# Designing a helical minibinder against a BRCT domain

A protein surface rich in glycine, serine and threonine poses a difficult chemical problem. It offers little hydrophobic bulk to bury, and its polar groups are already satisfied by water, so a binder must replace the hydrogen bonds it displaces. The site studied here, on a BRCT domain-containing protein from Gammaproteobacteria, combined such residues with flexible, positively charged side chains.

Target sequence: FGMRWQSERKAVEGLPLAGQTWVLTGTLEAMSRDVAKDKLEGLGAKVAGSVSAKTHCVVAGPGAGSKLAKANELGVKVLDEDGLLKLFDEHGVAR

Starting binder: SIRRLVRETQQAIARLIARYEAEAKNEGSELAERRAKLLYLYEDDADDVTQYLKEGRYRRARRKLRRLRRRVARLQ

Co-folded model of the target and the binder:
């Protein structure tokens, strides 16, 4: 049970997206936004509801709107759904 | 059609965001800033409606869209 604290610390430190804030917008074809959020959080990311200059990446699915426009205005990295799925594949994220 | 109503709602949300963000910036309005942040969450709700339609969950989509449209109308 003391092991849980140590495991949680190591998991966060070692996670691929630790320290990154991500934003999702639009509708994804392969999964719901909630599923995508859970997978990103499983990789250590924080998923926020709005874009800021501190946002690491915005994932823009079909029908993306004002969050995508804000990302472009602020110069925030934008990834499409294929890029997100590739990221999940690269880190061994299952369905 | 329900898809047309979603599109119209998304367009209304985008116009309101632009308006309230400009008001927040030009006048320093905390109320306008909070309204803009709320509208970004309503944009997520519109995306959820679209997702429900893709899943064939039309009753759920229609109910969520009706609720969303009322909330957006209060900010116009």
């Amino acid at each position: 049970f003391g092991m849980r604290w140590q495991s949680e610390r190591k998991a966060v430190e070692g996670l691929p997206l630790a320290g990154q804030t991500w934003v999702l917008t639009g509708t994804l074809e392969a999964m719901s936004r909630d599923v995508a959020k859970d997978k990103l959080e499983g990789l250590g990311a924080k998923v926020a509801g709005s874009v800021s200059a501190k946002t690491h990446c915005v994932v823009a699915g079909p029908g993306a709107g004002s969050k995508l426009a804000k990302a472009n205005e602020l110069g925030v990295k934008v990834l499409d759904e294929d890029g997100l799925l590739k990221l999940f594949d690269e880190h061994g994220v299952a369905r | 059609s329900i898809r047309r109503l979603v599109r119209e709602t998304q367009q209304a949300i985008a116009r309101l965001i632009a308006r309230y963000e400009a008001e927040a910036k030009n006048e320093g309005s905390e109320l306008a800033e909070r309204r803009a942040k709320l509208l970004y969450l309503y944009e997520d709700d519109a995306d959820d409606v679209t997702q429900y339609l893709k899943e064939g969950r039309y009753r759920r989509a229609r109910r969520k869209l009706r609720r969303l449209r009322r909330r957006v109308a209060r900010l116009q």

All structures and binding outcomes described here were predicted by computation, and none was measured.

The starting binder, which served as the first lead, met the target mainly through its second helix. Binder Y40 and E43 lay against a helical stretch around target S66, while binder D44 and D48 formed salt bridges with target K67 and R33, respectively. Binder D47 and K54 hydrogen bonded to the backbone of a target loop, at G26 and L28.

## Trial 1

The combination A14M, D44N and D48H ranked far lower than the starting design. Binder A14, on the first helix, had only grazed target S66, but the two aspartates had paired with target K67 and R33. Asparagine and a mostly neutral histidine removed those negative charges, which may explain why the variant could not be placed reliably on the target.

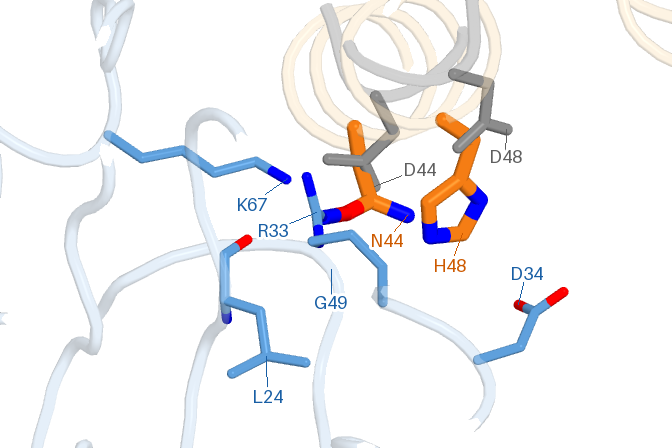
D44N and D48H are shown near target R33 and K67, with old side chains in gray, new ones in orange and target residues in blue. Here and below, any dashes link polar atoms that lie close in one sampled model; the text goes by what most predictions agree on, which may be fewer bonds.

## Trial 2

With A14G, D44E and D48N, the design ranked far lower than the current lead and had no dependable binding geometry. Glutamate preserved the charge that had faced target K67 but lengthened its reach, and asparagine gave up the charge facing target R33. Glycine may also have loosened the first helix.

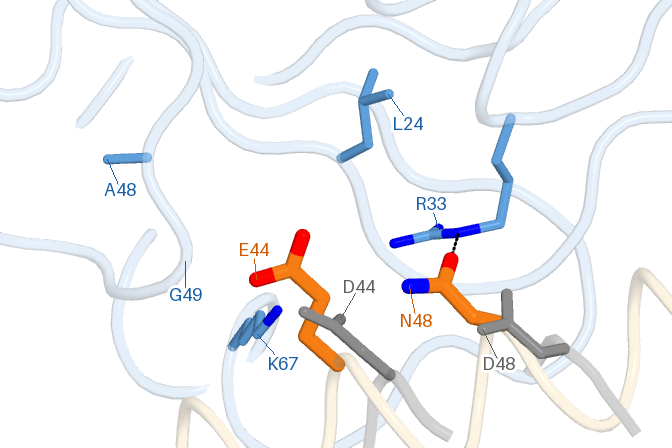
D44E and D48N appear beside target R33, G49 and K67.

## Trial 3

Y40Q, T50L and Q51T together ranked far lower. The original side chains had rested on target S66 and K67, on T27, and on S32, respectively. No convincing complex emerged, perhaps because packing was disturbed at widely separated points along the binding helix.

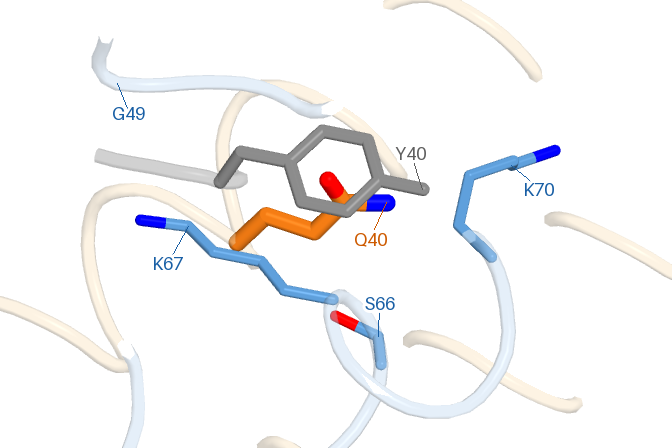
Y40Q is shown with target S66, K67 and K70.

## Trial 4

The substitutions I17V, E43D and D48E gave a much lower ranking, with no trustworthy placement. Binder I17 had just brushed target S66, E43 had hydrogen bonded to target S66 and the backbone of K67, and D48 had paired with target R33. Every charge was conserved, which suggests that side-chain length mattered: a single methylene group can decide whether a hydrogen bond is within reach.

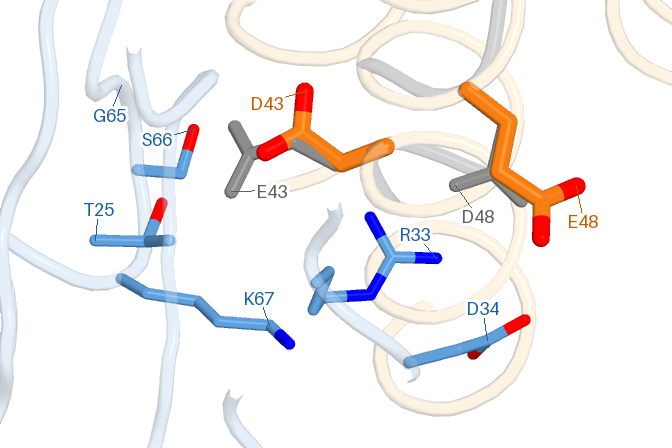
E43D and D48E are laid onto the earlier design's pose, near target R33, S66 and K67.

## Trial 5

A variant carrying Y40S, E43L and D44Q ranked far lower, and its position on the target was unresolved. All three original residues had engaged target S66 or K67. Serine offered less packing surface, the leucine side chain could not hydrogen bond, and glutamine could not form a salt bridge, so this patch probably lost several supports at once.

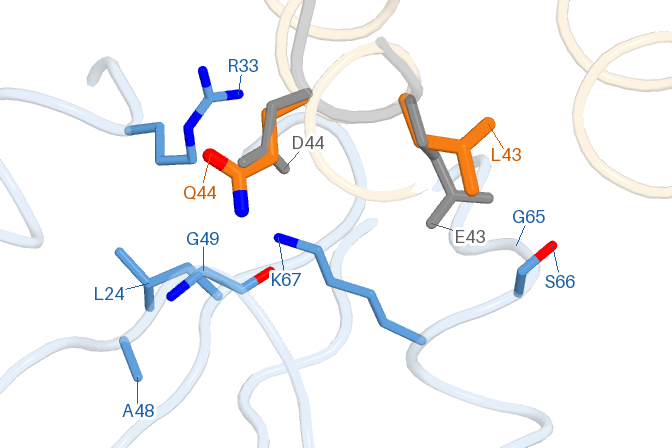
E43L and D44Q are overlaid on the earlier pose, with target R33, S66 and K67.

## Trial 6

D47A, D48Y and K54R ranked lower than the current lead. Alanine lost the hydrogen bond to target G26 and sat against target G63. Tyrosine exchanged the salt bridge with target R33 for contact with T27 and a hydrogen bond to the L28 backbone. Binder R54 kept neither of the lysine's links to target L28 and E29. Elsewhere, binder E43 lost its bond to target K67, and D44 its contacts with target R33. The losses apparently outweighed the gains.

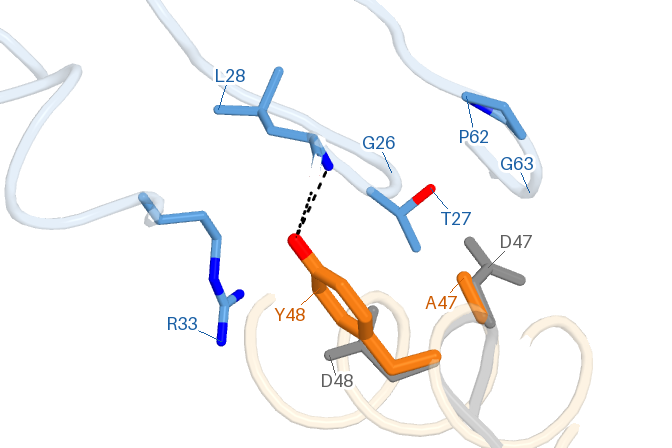
D47A and D48Y are shown near target G26, T27, L28 and R33, with the old binder laid onto the new pose.

## Trial 7

Introducing Q11E, Q51D and R74E left the design ranked far lower, without a credible docked arrangement. Only binder Q51 had made a steady contact, with target S32, whereas Q11 and R74 sat on the first and third helices. Adding negative charge was evidently not enough to suit this basic site.

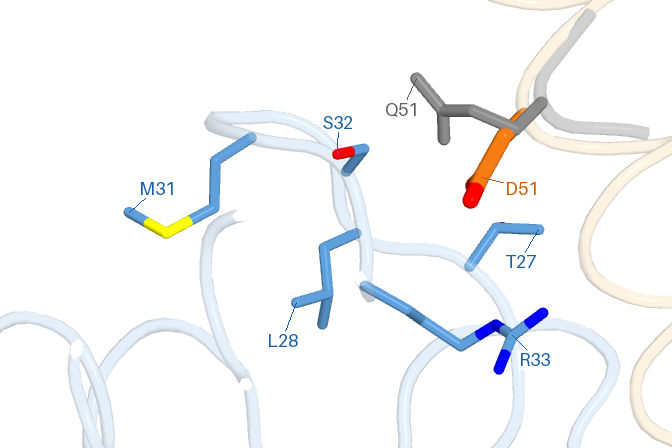
Q51D appears with target T27, S32 and R33.

## Trial 8

The set K37E, Q51V and K54R ranked higher and became the current lead. Binder position 51 moved its contact from target S32 to T27, whose methyl group plausibly suited valine. E37 lightly touched target S50, where lysine had held no steady contact. R54 kept the bond to the target L28 backbone but lost the salt bridge with E29.

Binder Y40 also gained contact with target S50, D47 replaced T50 against target T27, and D44 lost a backbone hydrogen bond with target R33. No single substitution could be credited.

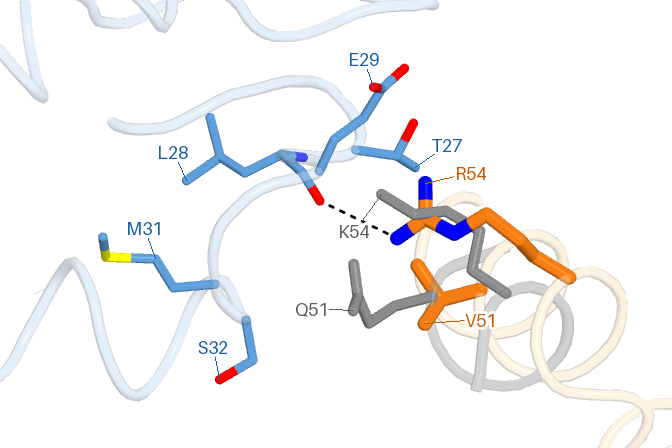
K54R and Q51V are shown beside target T27, L28, E29 and S32.

## Trial 9

Adding L41N, D47A and D48Y produced a design that ranked higher, and all three were carried forward. Leucine had scarcely reached target G49, whereas N41 hydrogen bonded to target K67. Alanine surrendered the bond to target G26. Y48 replaced a salt bridge with packing against target T27 and R33 and a hydrogen bond to the L28 backbone.

The binder shifted, gaining hydrogen bonds from E37 to target S50 and from D44 to target T25, while losing contacts that included the salt bridge from E21 to target K70. This design differed from that of trial 6 only by K37E, L41N and Q51V, so the value of D47A and D48Y probably depended on their neighbors.

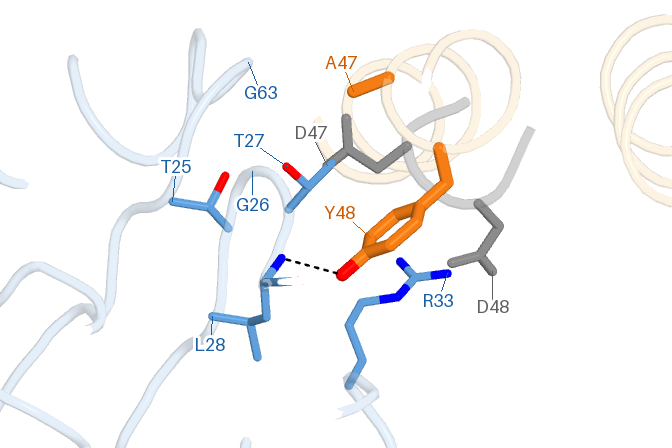
D47A and D48Y appear among target G26, T27, L28, R33 and G63.

## Trial 10

A47Y, Y48D and V51D ranked far lower than the current lead. Y47 lay against target T25, G26 and R33 and bonded to the backbone of G63 and G65. D48 paired with target R33 but approached the like charge of D34, and D51 left target T27 for S32 and the R33 backbone. As the binder shifted, N41 lost target K67 and D44 lost target T25. The new contacts seemingly could not repay those they displaced.

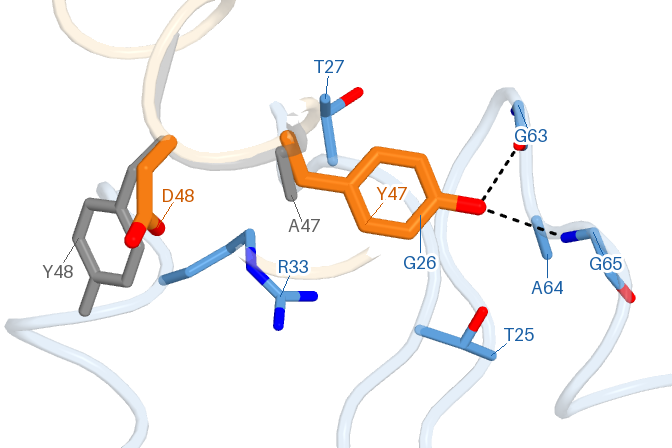
A47Y and Y48D are shown with target T25, G26, R33 and G63, the old binder being laid onto the new pose.

## Trial 11

With E37H, Y40H and Y48M, the ranking was far lower and no reliable complex was predicted. Binder E37 had bonded to target S50, and Y40 had leaned on target S66 and K67. Methionine retained hydrophobic bulk at position 48 but had no hydroxyl to offer the target L28 backbone, one possible cause of the decline.

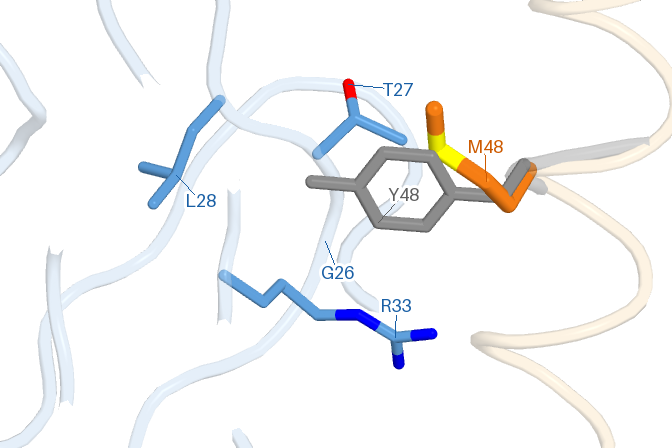
Y48M is superimposed on the earlier pose, beside target T27, L28 and R33.

## Trial 12

E37D, D44V and V51A ranked far lower, leaving the binding geometry uncertain. Binder D44 had linked target T25, the G26 backbone and K67 through polar interactions that a valine side chain cannot make. The other substitutions shortened the side chains facing target S50 and T27 and may have added to the loss.

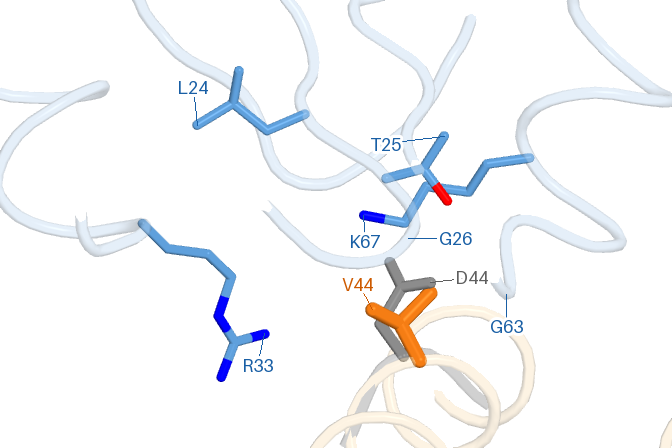
D44V is laid onto the earlier pose, near target T25, G26 and K67.

## Trial 13

The design with D44E, A47K and Y48S ranked much lower and could not be positioned with confidence. Glutamate may have been too long for the contacts with target T25, G26 and K67, and serine too short to span target T27, L28 and R33. Lysine put a long cation where alanine had only skimmed target T27 and G63.

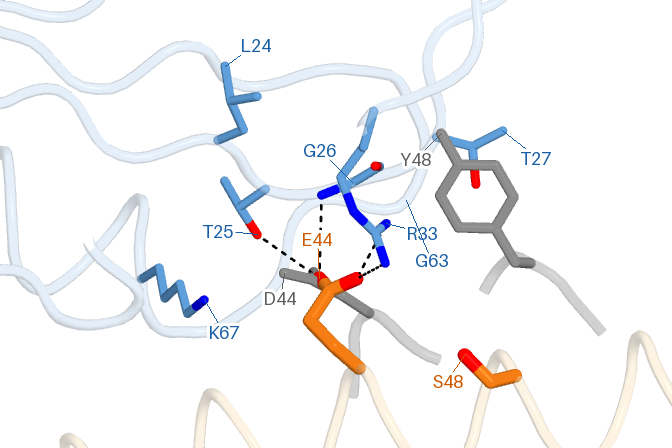
D44E and Y48S appear with target T25, T27, R33 and K67.

## Trial 14

Together, E37V, Y40T and N41F ranked lower. V37 lost the hydrogen bond to target S50, and T40 kept contact with target K67 but not S66. F41 rested on target G49 instead of bonding to K67. Although binder E43 regained contact with target G65, the added packing appeared to be a poor exchange for the hydrogen bonds.

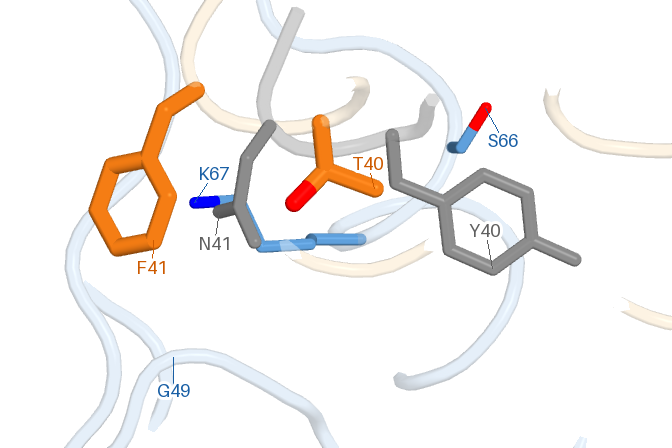
Y40T and N41F are shown against target G49, S66 and K67.

## Trial 15

Q10A, N41K and Y48D gave a far lower ranking. Binder position 10 had no steady target contact before or after. K41 lost the bond to target K67, itself a cation, and D48 traded the tyrosine's contacts with target T27 and L28 for a salt bridge with R33. Binder D45 meanwhile lost its own bridge to that arginine, so the new pairing may have added little. Gains elsewhere, including binder E21 with target K70, did not compensate.

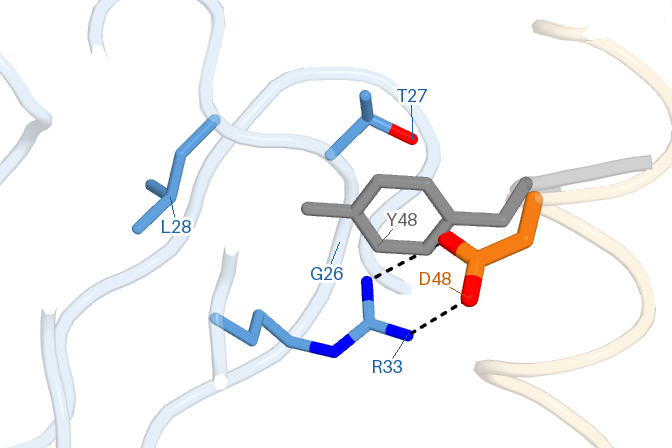
Y48D is shown near target G26, T27, L28 and R33.

## Trial 16

The variant E37S, Y48P and V51T ranked far lower, with no well-defined placement. Serine shortened the reach toward target S50, and threonine made the contact with target T27 more polar. Proline removed the ring that had covered target T27 and R33 and, lacking a backbone amide hydrogen, may have distorted the binding helix.

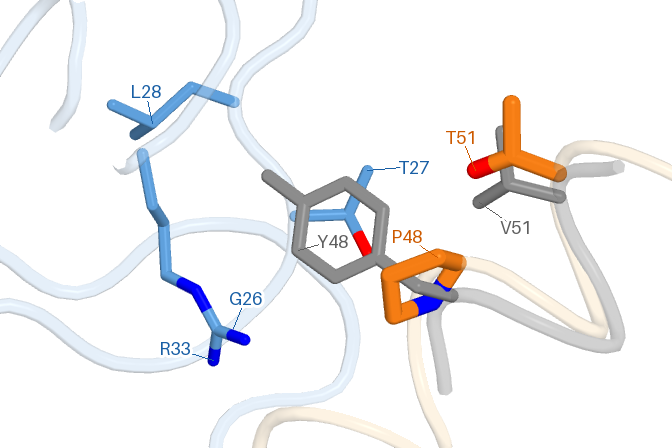
Y48P and V51T appear beside target T27, L28 and R33.

## Trial 17

E37D, Y40E and V51I ranked about level with the current lead, which was retained. D37 still touched target S50 but lost the hydrogen bond, E40 preserved the contacts with target S66 and K67, and both formed salt bridges with target K70. Isoleucine took over valine's contact with target T27. Gains and losses may have balanced, and an aromatic ring at binder position 40 was dispensable in this setting.

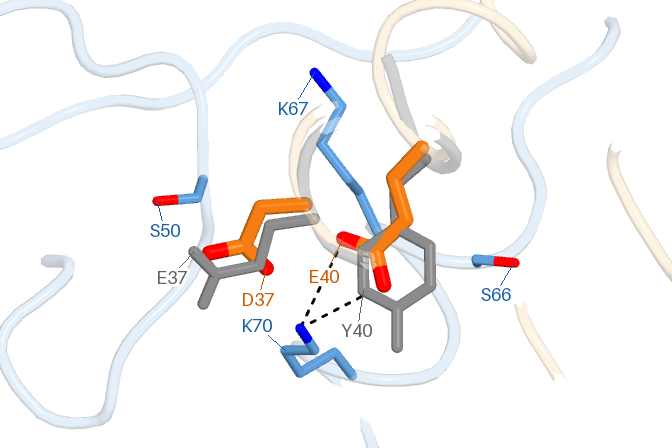
Y40E and E37D are shown with target S50, S66, K67 and K70.

## Trial 18

With E43Q, D45N and Y48I, the design ranked far lower and yielded no dependable complex. The amides neutralized acids that had engaged target S66 and R33, respectively. Isoleucine could not reproduce the tyrosine's hydrogen bond to the target L28 backbone. Any of these changes could have contributed.

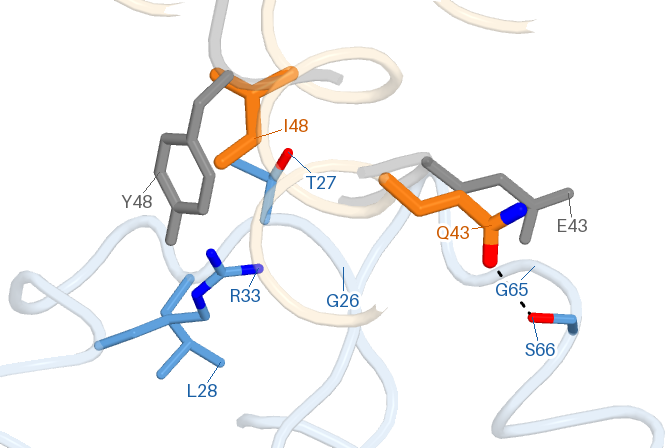
Y48I and E43Q appear near target T27, L28, R33 and S66.

## The resulting design

The best design came from trial 9 and ranked far higher than the start, with a confidently predicted interface. It carried K37E, L41N, D47A, D48Y, Q51V and K54R.

Final binder: SIRRLVRETQQAIARLIARYEAEAKNEGSELAERRAELLYNYEDDAAYVTVYLREGRYRRARRKLRRLRRRVARLQ

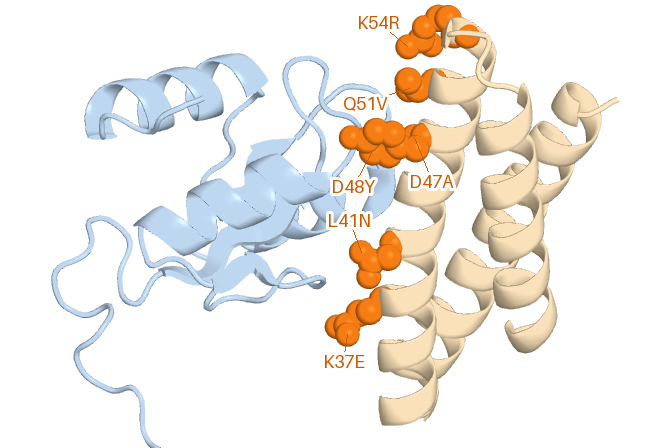
The whole final complex is shown with the target in pale blue, the binder in pale orange and side chains that differ from the start as orange spheres.

## What the predictions favored

The predictions favored a binding helix with precisely placed acids at its center. Binder E43 engaged target S66, D44 joined target T25, G26 and K67, and D45 paired with target R33. Every variant that altered E43 or D44 ranked far lower, even when charge was conserved, although substitutions always came in groups and individual roles remained inferences.

Toward one end of the helix, the favored arrangement placed tyrosine at binder position 48, covering target T27 and R33 while bonding to the L28 backbone. It was accompanied by a small alanine at 47 and by valine or isoleucine at 51, against target T27. Toward the other end, the predictions favored an acid at binder position 37 beside target S50, asparagine at 41 bonding to target K67, and tyrosine or glutamate at 40 across target S66 and K67.

The changes to avoid, by these predictions, were resizing or neutralizing the central acids, replacing Y48 once it was established, and putting a bulky residue at 47 or a short polar one at 51.